The binder covers a mixed surface of its target: strands bearing hydrophobic and acidic side chains, neighbouring loops with prolines and histidines, and an acidic stretch of helix. The target is the antitoxin of a RelE/RelB toxin-antitoxin system from Actinomycetes, and the binder is a helical miniprotein of 75 residues.

Target sequence: MSPETSRHYASFTDARTHLRDVLDAAESGHTVTLMREGARSAVVSADRLRSFLAESLPSQAQVAHEDGAFVVFLANRPFVSEGATLDEALDDLVVSLREYALDWEDHLGKAPNHSGEWGLVQLINLSTDEQLADWVRAAQ

Starting binder: MTYEELVARAKKHFKERYGQDALDEIFDDVPSDMLEKAAEFLEALAKNGESSEYVSASEYKAMAFFMRKLLREAV

A model of the two together, with the target as the first chain:
């Protein structure tokens, strides 16, 4: 297997030696796989993965105005936020999403009722606050 | 989407995720003033970013939101 053109690296040491080639391949839109102690990992473009996740997991956000406040609710997910303006409600929602991703990585990811949210957590972690707000707005 | 539809979707979500028995256990047979205090407690947990083994801070916030909505509709 040629290290300079490889899409697969059978060991940690081999991948580390050729890290530039790994990153260049991922940036070009290829998947690079690495093997370490029986575990297989992939290196891919973060921007391409984020775009795929955002398209595959639409927010399905709904917006209501109630008692002088904007309420944003994600359909089929337990996220609700409020604000005096829509932008403030979206900022609050982004905070909630970030907290969820941290809790998921800390412990919720092992719970049966949350284990299926891996994709959402990756989307959150790969997105800027503006990208998350846009992801919510795209449902409108 | 109307506010009532939003509330109905949230109730459906909690029913599907936690079952009707869990919803009944949380909300049935509790006086309305105790429900408001429970909503305040849940909202405080969410504001502090607290979660339990199976319940996220966002779920606590959603529960508090819908408990308050139910109390308003009962008037």
């Amino acid at each position: 297997m040629s290290p300079e053109t490889s899409r697969h690296y059978a060991s940690f040491t081999d991948a580390r030696t050729h890290l530039r080639d790994v990153l260049d391949a991922a940036e070009s839109g290829h998947t690079v796989t690495l093997m370490r102690e029986g575990a297989r990992s992939a290196v891919v473009s973060a921007d391409r993965l984020r775009s795929f996740l955002a398209e595959s997991l639409p927010s399905q956000a709904q917006v209501a105005h109630e008692d002088g406040a904007f309420v944003v609710f994600l359909a089929n997910r337990p996220f609700v936020s409020e604000g005096a303006t829509l932008d403030e409600a979206l900022d609050d929602l982004v905070v909630s999403l970030r907290e969820y991703a941290l809790d998921w990585e800390d412990h919720l990811g092992k719970a049966p009722n949350h284990s299926g949210e891996w994709g959402l957590v990756q989307l959150i972690n790969l997105s800027t606050d503006e990208q998350l707000a846009d992801w919510v707005r795209a449902a409108q | 989407m109307t506010y009532e539809e939003l509330v109905a979707r949230a109730k459906k979500h909690f029913k599907e995720r936690y079952g009707q028995d869990a919803l009944d256990e949380i909300f049935d047979d509790v006086p309305s003033d105790m429900l408001e205090k429970a909503a305040e407690f849940l909202e405080a947990l969410a504001k502090n970013g607290e979660s339990s083994e199976y319940v996220s801070a966002s779920e606590y916030k959603a529960m508090a939101f819908f408990m308050r909505k139910l109390l308003r509709e009962a008037v």

Every structure and outcome here is a computed prediction, not a laboratory measurement. Each round makes replacements in the current lead, the best binder so far, and is judged against it. Replacements are carried forward only where a new lead is announced.

Q: Binder A10 rests against target F73, H13 contacts target N76, R77 and P78, and E53 grazes the target's H107 region. Can A10D/H13E/E53N be regarded as beneficial for predicted engagement of the target?

A: No, it is detrimental. The binder can no longer be placed reliably. New negative charges beside an aromatic ring and a proline may be costly to bury.

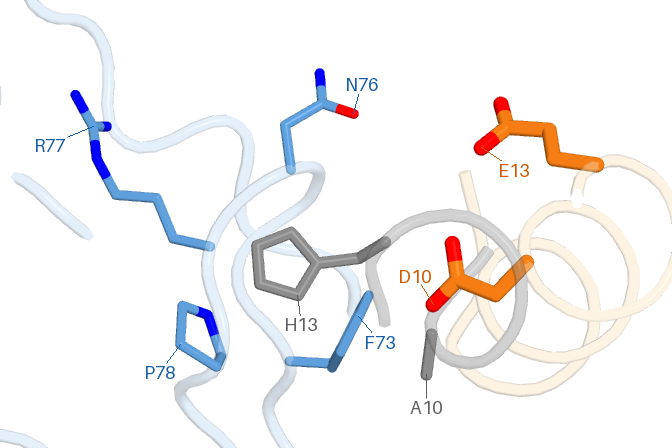
H13E and A10D are overlaid on the earlier pose near target F73, N76, R77 and P78, with old side chains gray, new ones orange and target residues blue. In every panel, a dashed line is a polar contact in that particular model; the text goes by what most predictions agree on, which may be fewer bonds.

Q: Binder R17 hydrogen-bonds to target N113 and H114, Y18 has no steady partner, and F65 lies against target V71, V80 and E82. Pick the word for the R17Q/Y18F/F65Y variant's predicted binding: stronger or weaker?

A: Stronger, by a wide margin, and this becomes the current lead. The pose shifts. Binder Q17 hydrogen-bonds to target Q62 and touches F73, while binder F18 nestles among target F73, R77, P78 and F79. Binder Y65 keeps the old ring's partners, adds target F73 and hydrogen-bonds to E66. Binder Q20 also reaches the target's N76 backbone, though L6, K61 and A62 of the binder lose packing. Aromatic burial edged by hydrogen bonds plausibly explains the gain, but no single replacement can claim it.

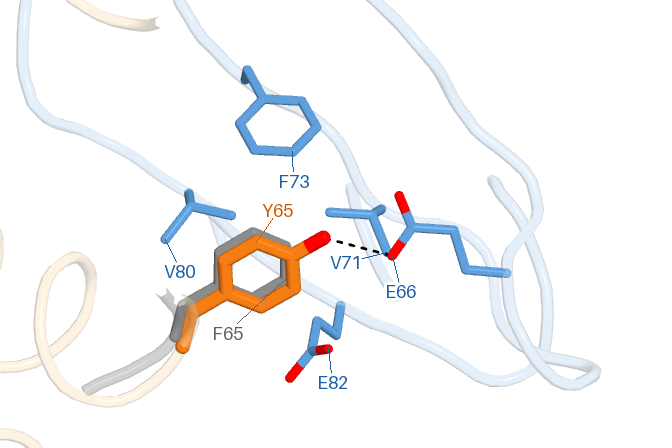
F65Y is shown with target E66, V71, F73, V80 and E82.

Q: Binder E40 has no steady partner, Y54 lies along the target loop from A111 to H114, and Y65 covers the target's strands. Is predicted binding better after E40K/Y54K/Y65K, or not?

A: Not. It's far worse, and no dependable arrangement emerges. Flexible, charged lysines are probably poor substitutes for two broad rings on largely nonpolar patches.

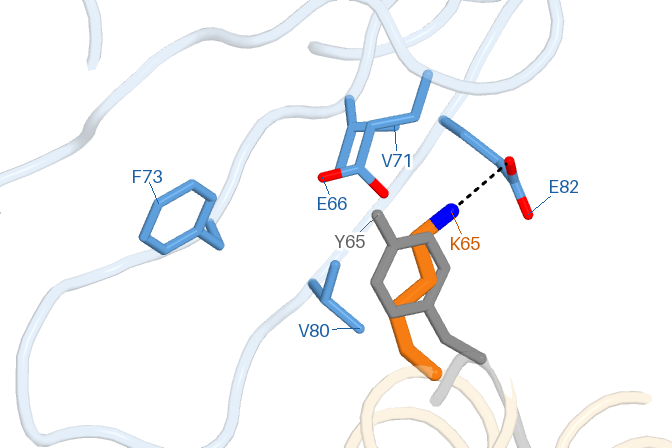
Y65K is shown with target E66, V71, F73, V80 and E82.

Q: Binder Q17 meets target Q62 and F73, while E59 touches target P78 and hydrogen-bonds to H114. Can Q17E/E59W be regarded as beneficial for modelled engagement?

A: No, it is highly detrimental. Binder E17 keeps target F73 and gains a backbone bond with N76, but loses Q62. Binder W59 only skims target P78, and F18 leaves target F73. The lost side-chain hydrogen bonds are a likely cost.

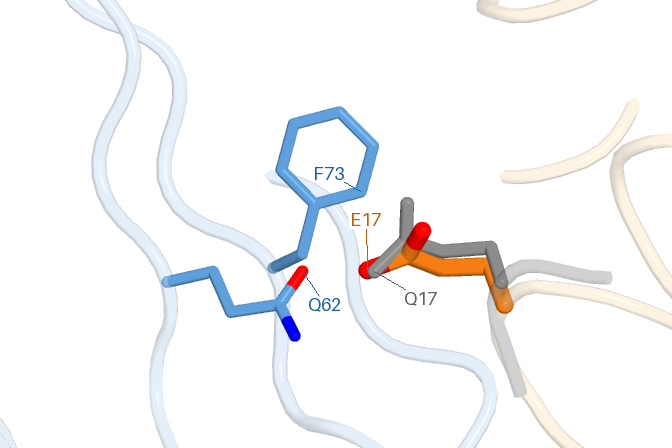
Q17E is shown with target Q62 and F73.

Q: Binder E53 brushes the target, Y65 spans its strands, and R68 forms a salt bridge with target E82. Is the E53A/Y65D/R68L variant's predicted binding stronger or weaker?

A: Much weaker. Binder D65 scarcely reaches target V80, L68 has no steady partner, and Q17 and F18 leave target F73. Removing a ring and a positive charge while adding an acid probably suits this hydrophobic, acid-edged patch badly.

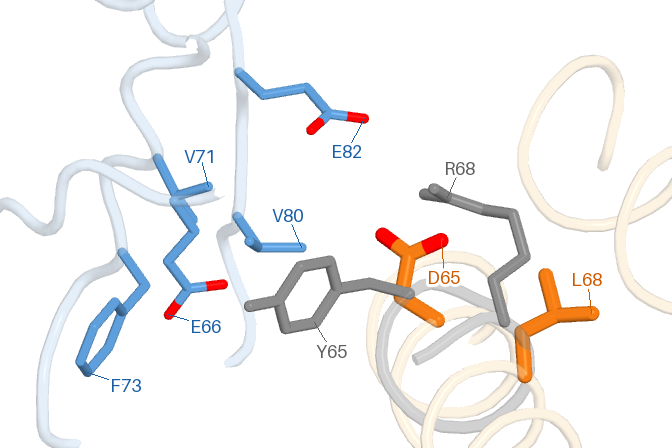
Y65D and R68L are shown with target E66, V71, F73, V80 and E82.

Q: Binder E59 contacts target P78 and H114, and R68 pairs with target E82. Is computed binding better after E59F/R68A, or not?

A: Not. It's much worse, with the binder's placement left uncertain. Neither new side chain can supply the old hydrogen bond or salt bridge, which may explain the drop.

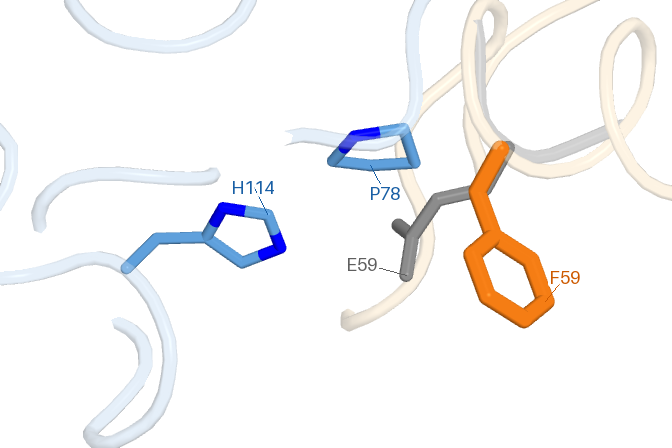
E59F is shown with target P78 and H114.

Q: Binder E50 makes no lasting contact, while Y54 rests on target A111 and P112 and bonds through its backbone to target N113 and H114. Can E50D/Y54F be regarded as beneficial for predicted engagement?

A: Yes, it is beneficial, and both replacements enter the current lead. Binder D50 still has no steady partner, and F54 keeps the same contacts. The tyrosine hydroxyl seems dispensable, but the contacts do not explain the gain.

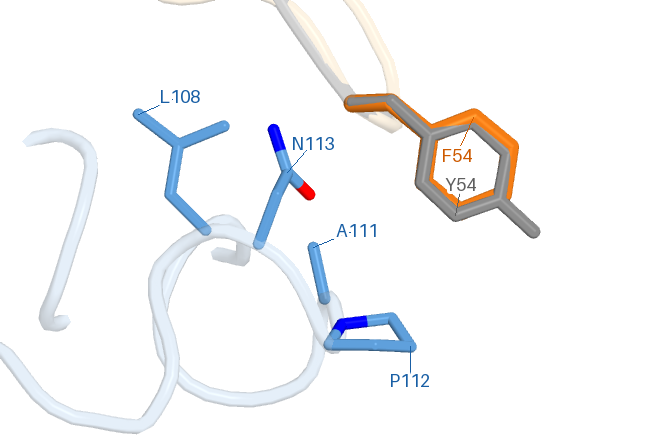
Y54F is shown with target L108, A111, P112 and N113.

Q: Binder K61 and R68 form salt bridges with target D92 and E82, respectively. Which word fits the K61L/R68Y variant's expected binding: stronger or weaker?

A: Far weaker. The prediction settles on no trustworthy pose, plausibly because two target acids lose their positively charged partners together.

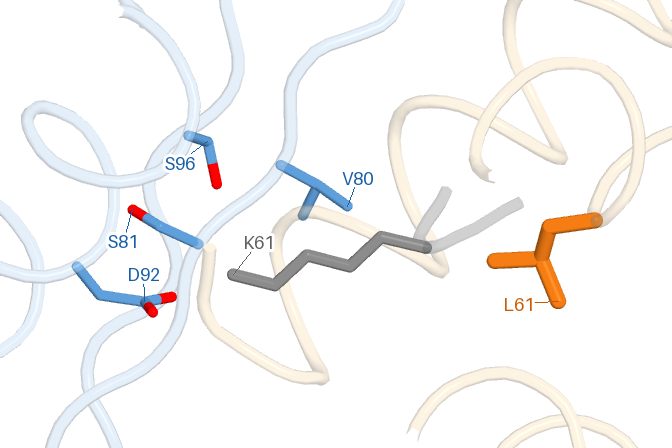
K61L is overlaid on the earlier pose near target V80, S81, D92 and S96.

Q: Binder E53 lightly touches target H107, L108 and A111, and A62 just reaches target P78 and V80. Is predicted binding better after E53N/A62L, or not?

A: Not. It's far worse. Binder N53 stays peripheral and L62 now presses on target P78 and V80, but the pose shifts, stripping contacts from binder F14 and Q17. Leucine may act as a wedge where alanine fits.

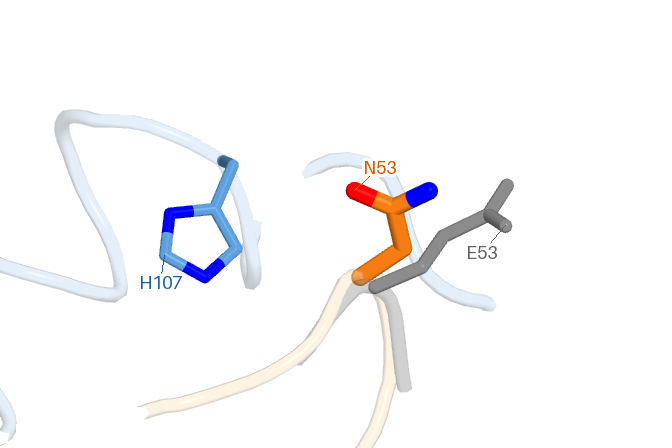
E53N is shown with target H107.

Q: Binder Q17 engages target Q62 and F73, and K69 forms a salt bridge with target E66. Can Q17L/K69N be considered beneficial for computed engagement?

A: No, it is strongly detrimental, and the binding arrangement becomes unclear. Leucine's side chain cannot hydrogen-bond and asparagine has no charge, so either loss could contribute.

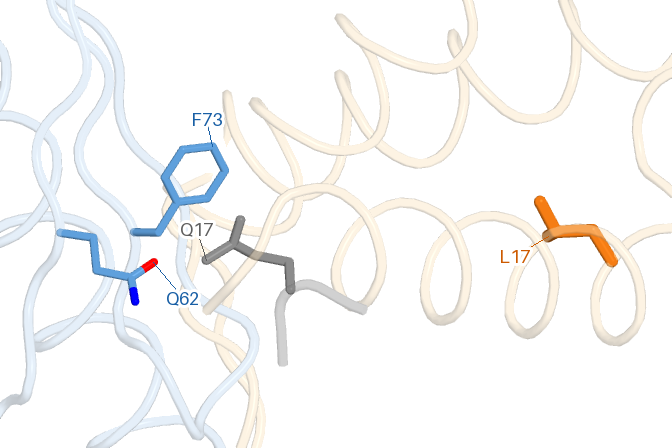
Q17L is overlaid on the earlier pose near target Q62 and F73.

Q: Binder F18 sits among target F73, R77, P78 and F79, and R68 pairs with target E82. Pick the word for the F18M/R68K variant's modelled binding: stronger or weaker?

A: Weaker, by a lot. Binder M18 makes only a backbone hydrogen bond to target N113, and binder F14 and Q17 lose their contacts. K68 fails to keep the salt bridge despite its charge. Ring shape and arginine's reach may matter beyond general chemical similarity.

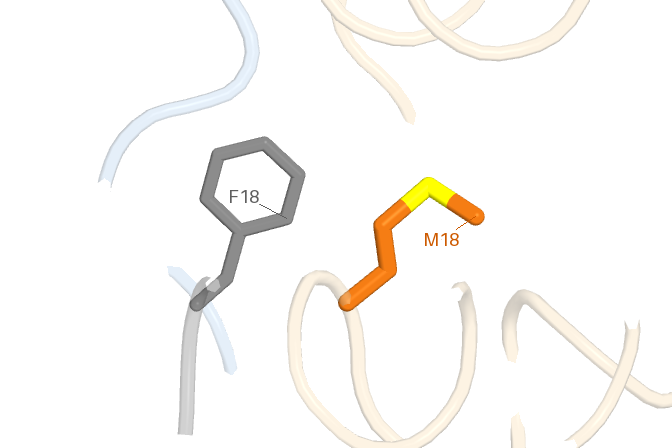
F18M is shown with the old binder laid onto the new pose and no target residue near enough to draw.

Q: Binder F18 occupies the patch around target F73 and P78, and S56 touches target Y100. Is expected binding better after F18A/S56V, or not?

A: Not. It's much worse, and no convincing pose is found. Alanine probably leaves a gap where the ring sits, while branched valine may crowd the binder's loop.

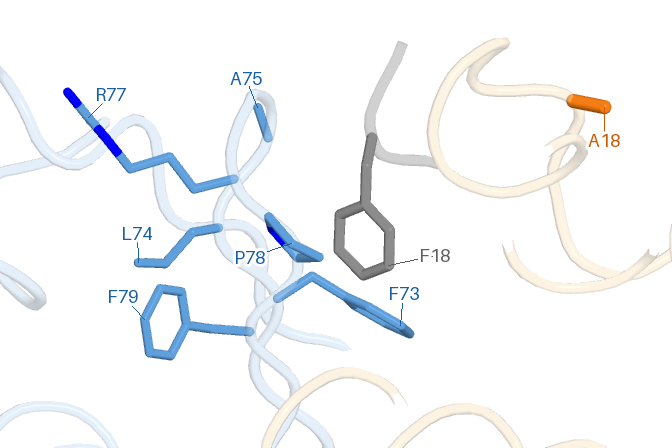
F18A is overlaid on the earlier pose near target F73, R77, P78 and F79.

Q: Binder G49 skims target E99 and D103, while E59 meets target P78 and H114. Can G49Y/E59L be regarded as beneficial for predicted engagement?

A: No, it is very detrimental. Binder Y49 gains target V95 and E99, and L59 keeps target P78 but loses the bond to H114. Binder Q20 and F54 also let go of target N76 and P112, respectively. The added packing apparently cannot make up for these losses.

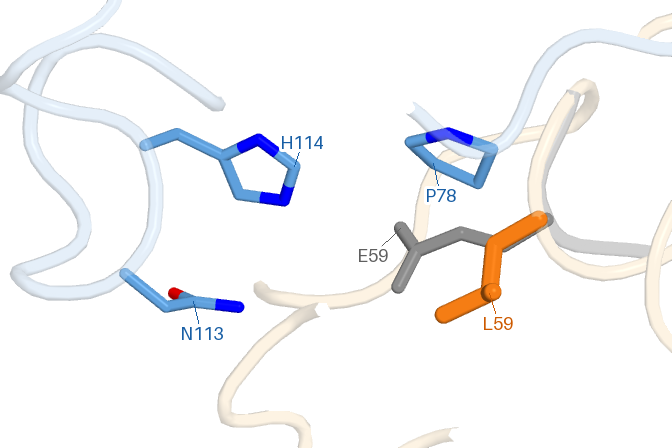
E59L is shown with target P78, N113 and H114.

Q: Binder F14 leans on target P78, while S58 hydrogen-bonds to that proline's backbone and touches target F79. Is the F14S/S58Y variant's computed binding stronger or weaker?

A: Far weaker. Binder Y58 reaches widely, including to target E99, Y100, D103 and L108, and S14 makes a backbone bond to target N113. Yet the pose shifts, and binder Q17 and F18 leave target F73. The bulky ring may win its contacts at the expense of the overall fit.

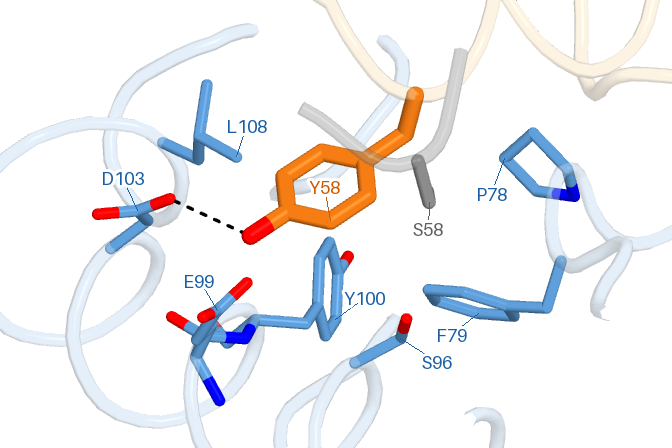
S58Y is shown with target P78, F79, E99, Y100, D103 and L108.

Q: Binder F18 contacts target F73 and R77 through F79, and A62 grazes target P78 and V80. Is modelled binding better after F18L/A62L, or not?

A: Not. It's far worse. Binder L18 finds no steady partner, L62 presses on target P78 and V80, and the pose moves. Both variants containing A62L shift, which supports the wedge idea without isolating it.

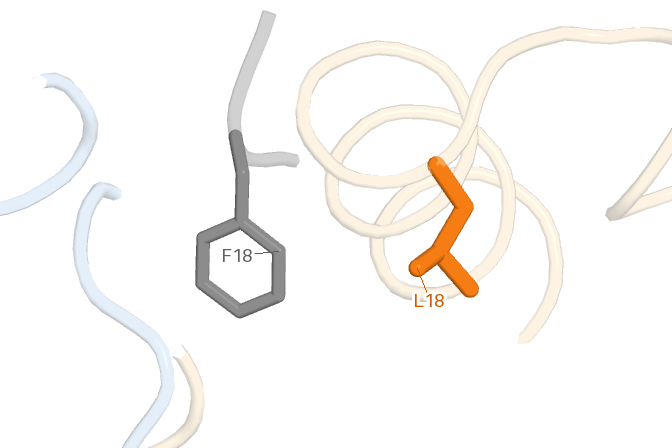
F18L is shown with the old binder laid onto the new pose and no target residue within drawing range.

Q: Binder V55 brushes target L108, and S58 sits against target P78 and F79. Can V55M/S58L be counted as beneficial for predicted engagement?

A: No, it is severely detrimental, leaving no reliable placement. Leucine removes the serine hydroxyl and adds bulk, probably too much so near the target's backbone.

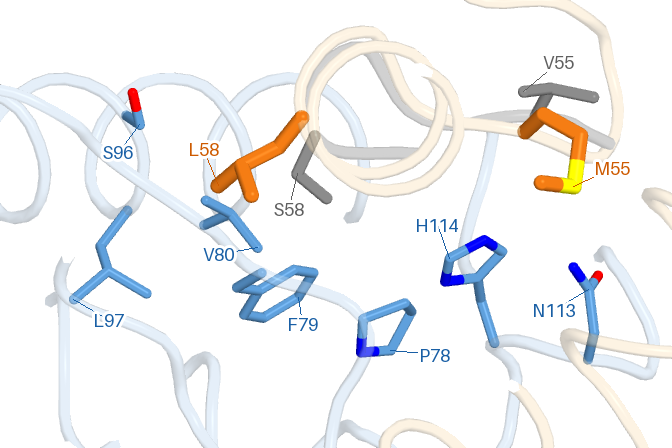
S58L and V55M are shown with target P78, F79, V80, S96, L97, N113 and H114.

Q: Binder S51 hydrogen-bonds to target D103 and H107, S58 to the target's P78 backbone, and Y65 to target E66. Pick the word for the S51K/S58P/Y65F variant's predicted binding: stronger or weaker?

A: Much weaker, with the pose in doubt. Each replacement removes a hydroxyl from a hydrogen-bonding residue, and proline may also distort the start of the binder's third helix.

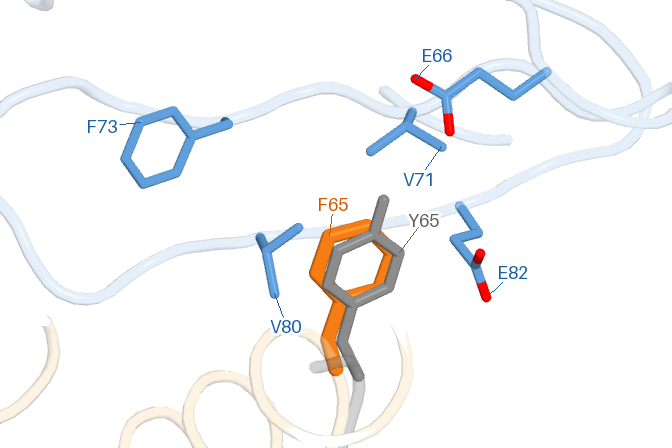
Y65F is shown with target E66, V71, F73, V80 and E82.

Q: Binder F14 and S58 both contact target P78, and F54 rests on target A111 and P112. Is computed binding better after F14V/F54W/S58F, or not?

A: Not. It's far worse, and the binder finds no well-defined position. Crowding at binder position 58 would fit earlier rounds, though the smaller V14 or larger W54 could also contribute.

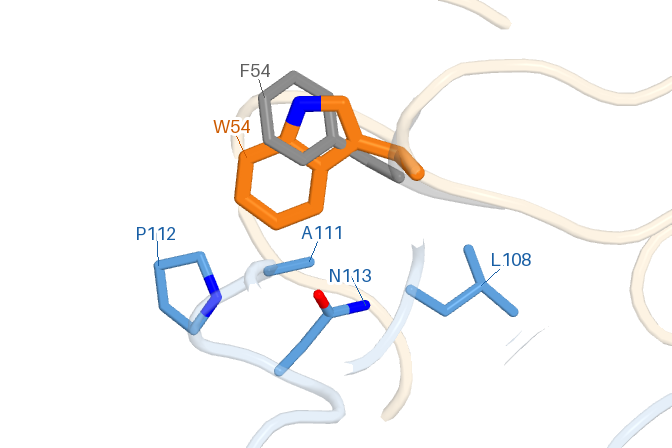
F54W is shown with target L108, A111, P112 and N113.

Q: Binder Q17 meets target Q62 and F73, F54 lines the target's P112 loop, and R72 forms a salt bridge with target D67. Can Q17V/F54Y/R72K be regarded as beneficial for modelled engagement?

A: No, it is detrimental. Binder Y54 and K72 preserve their contacts. V17 keeps target F73 but trades the Q62 bond for a backbone bond with target N76, and binder F18 and F66 both leave target F73. Poorer coverage of that ring is a plausible cause.

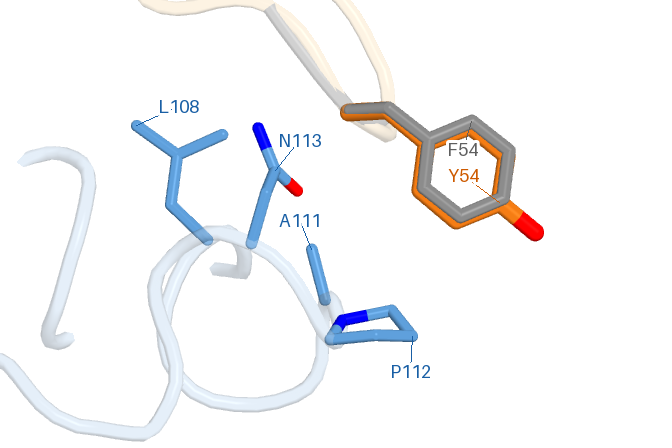
F54Y is shown with target L108, A111, P112 and N113.

The best design overall comes from the seventh round. It carries R17Q/Y18F/E50D/Y54F/F65Y, has a confidently modelled interface, and is predicted to bind far better than the start.

Final binder: MTYEELVARAKKHFKEQFGQDALDEIFDDVPSDMLEKAAEFLEALAKNGDSSEFVSASEYKAMAYFMRKLLREAV

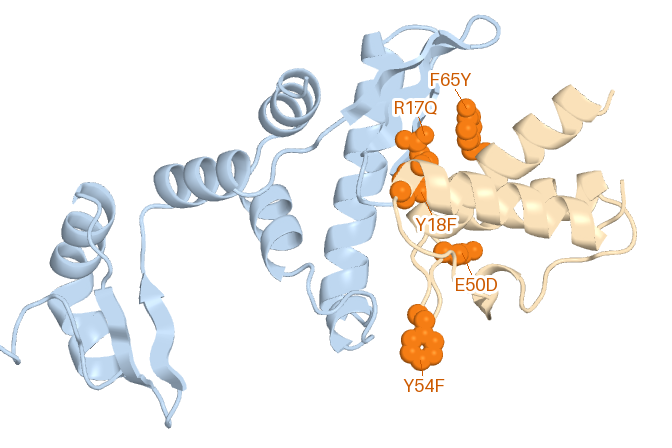
The whole final complex is shown with the target pale blue, the binder pale orange and the side chains that differ from the start as orange spheres.

The predictions favor aromatic cover for the target's hydrophobic strands and P78 loop, supplied by binder F14, F18, Y65 and F66. Phenylalanine is favored at 18, and tyrosine at 65 combines packing with a hydrogen bond to target E66. A further phenylalanine at binder position 54 covers target A111 and P112 while its backbone bonds to the same loop.

Around those rings, the predictions favor well-fitted polar groups: binder Q17 for target Q62, S51 for target D103 and H107, a small S58 for the target's P78 backbone, and E59 for target H114. Along the binder's third helix, positively charged K61, R68, K69 and R72 answer target D92, E82, E66 and D67, respectively.

Because replacements always come in groups, each single-position preference is an inference. With that caution, the predictions argue against bulk at binder positions 58 and 62, non-aromatic side chains at 18, charge at 65, hydrophobic side chains at 59 and giving up arginine at 68. They also disfavor new local packing that comes at the cost of established contacts around target F73 and P78.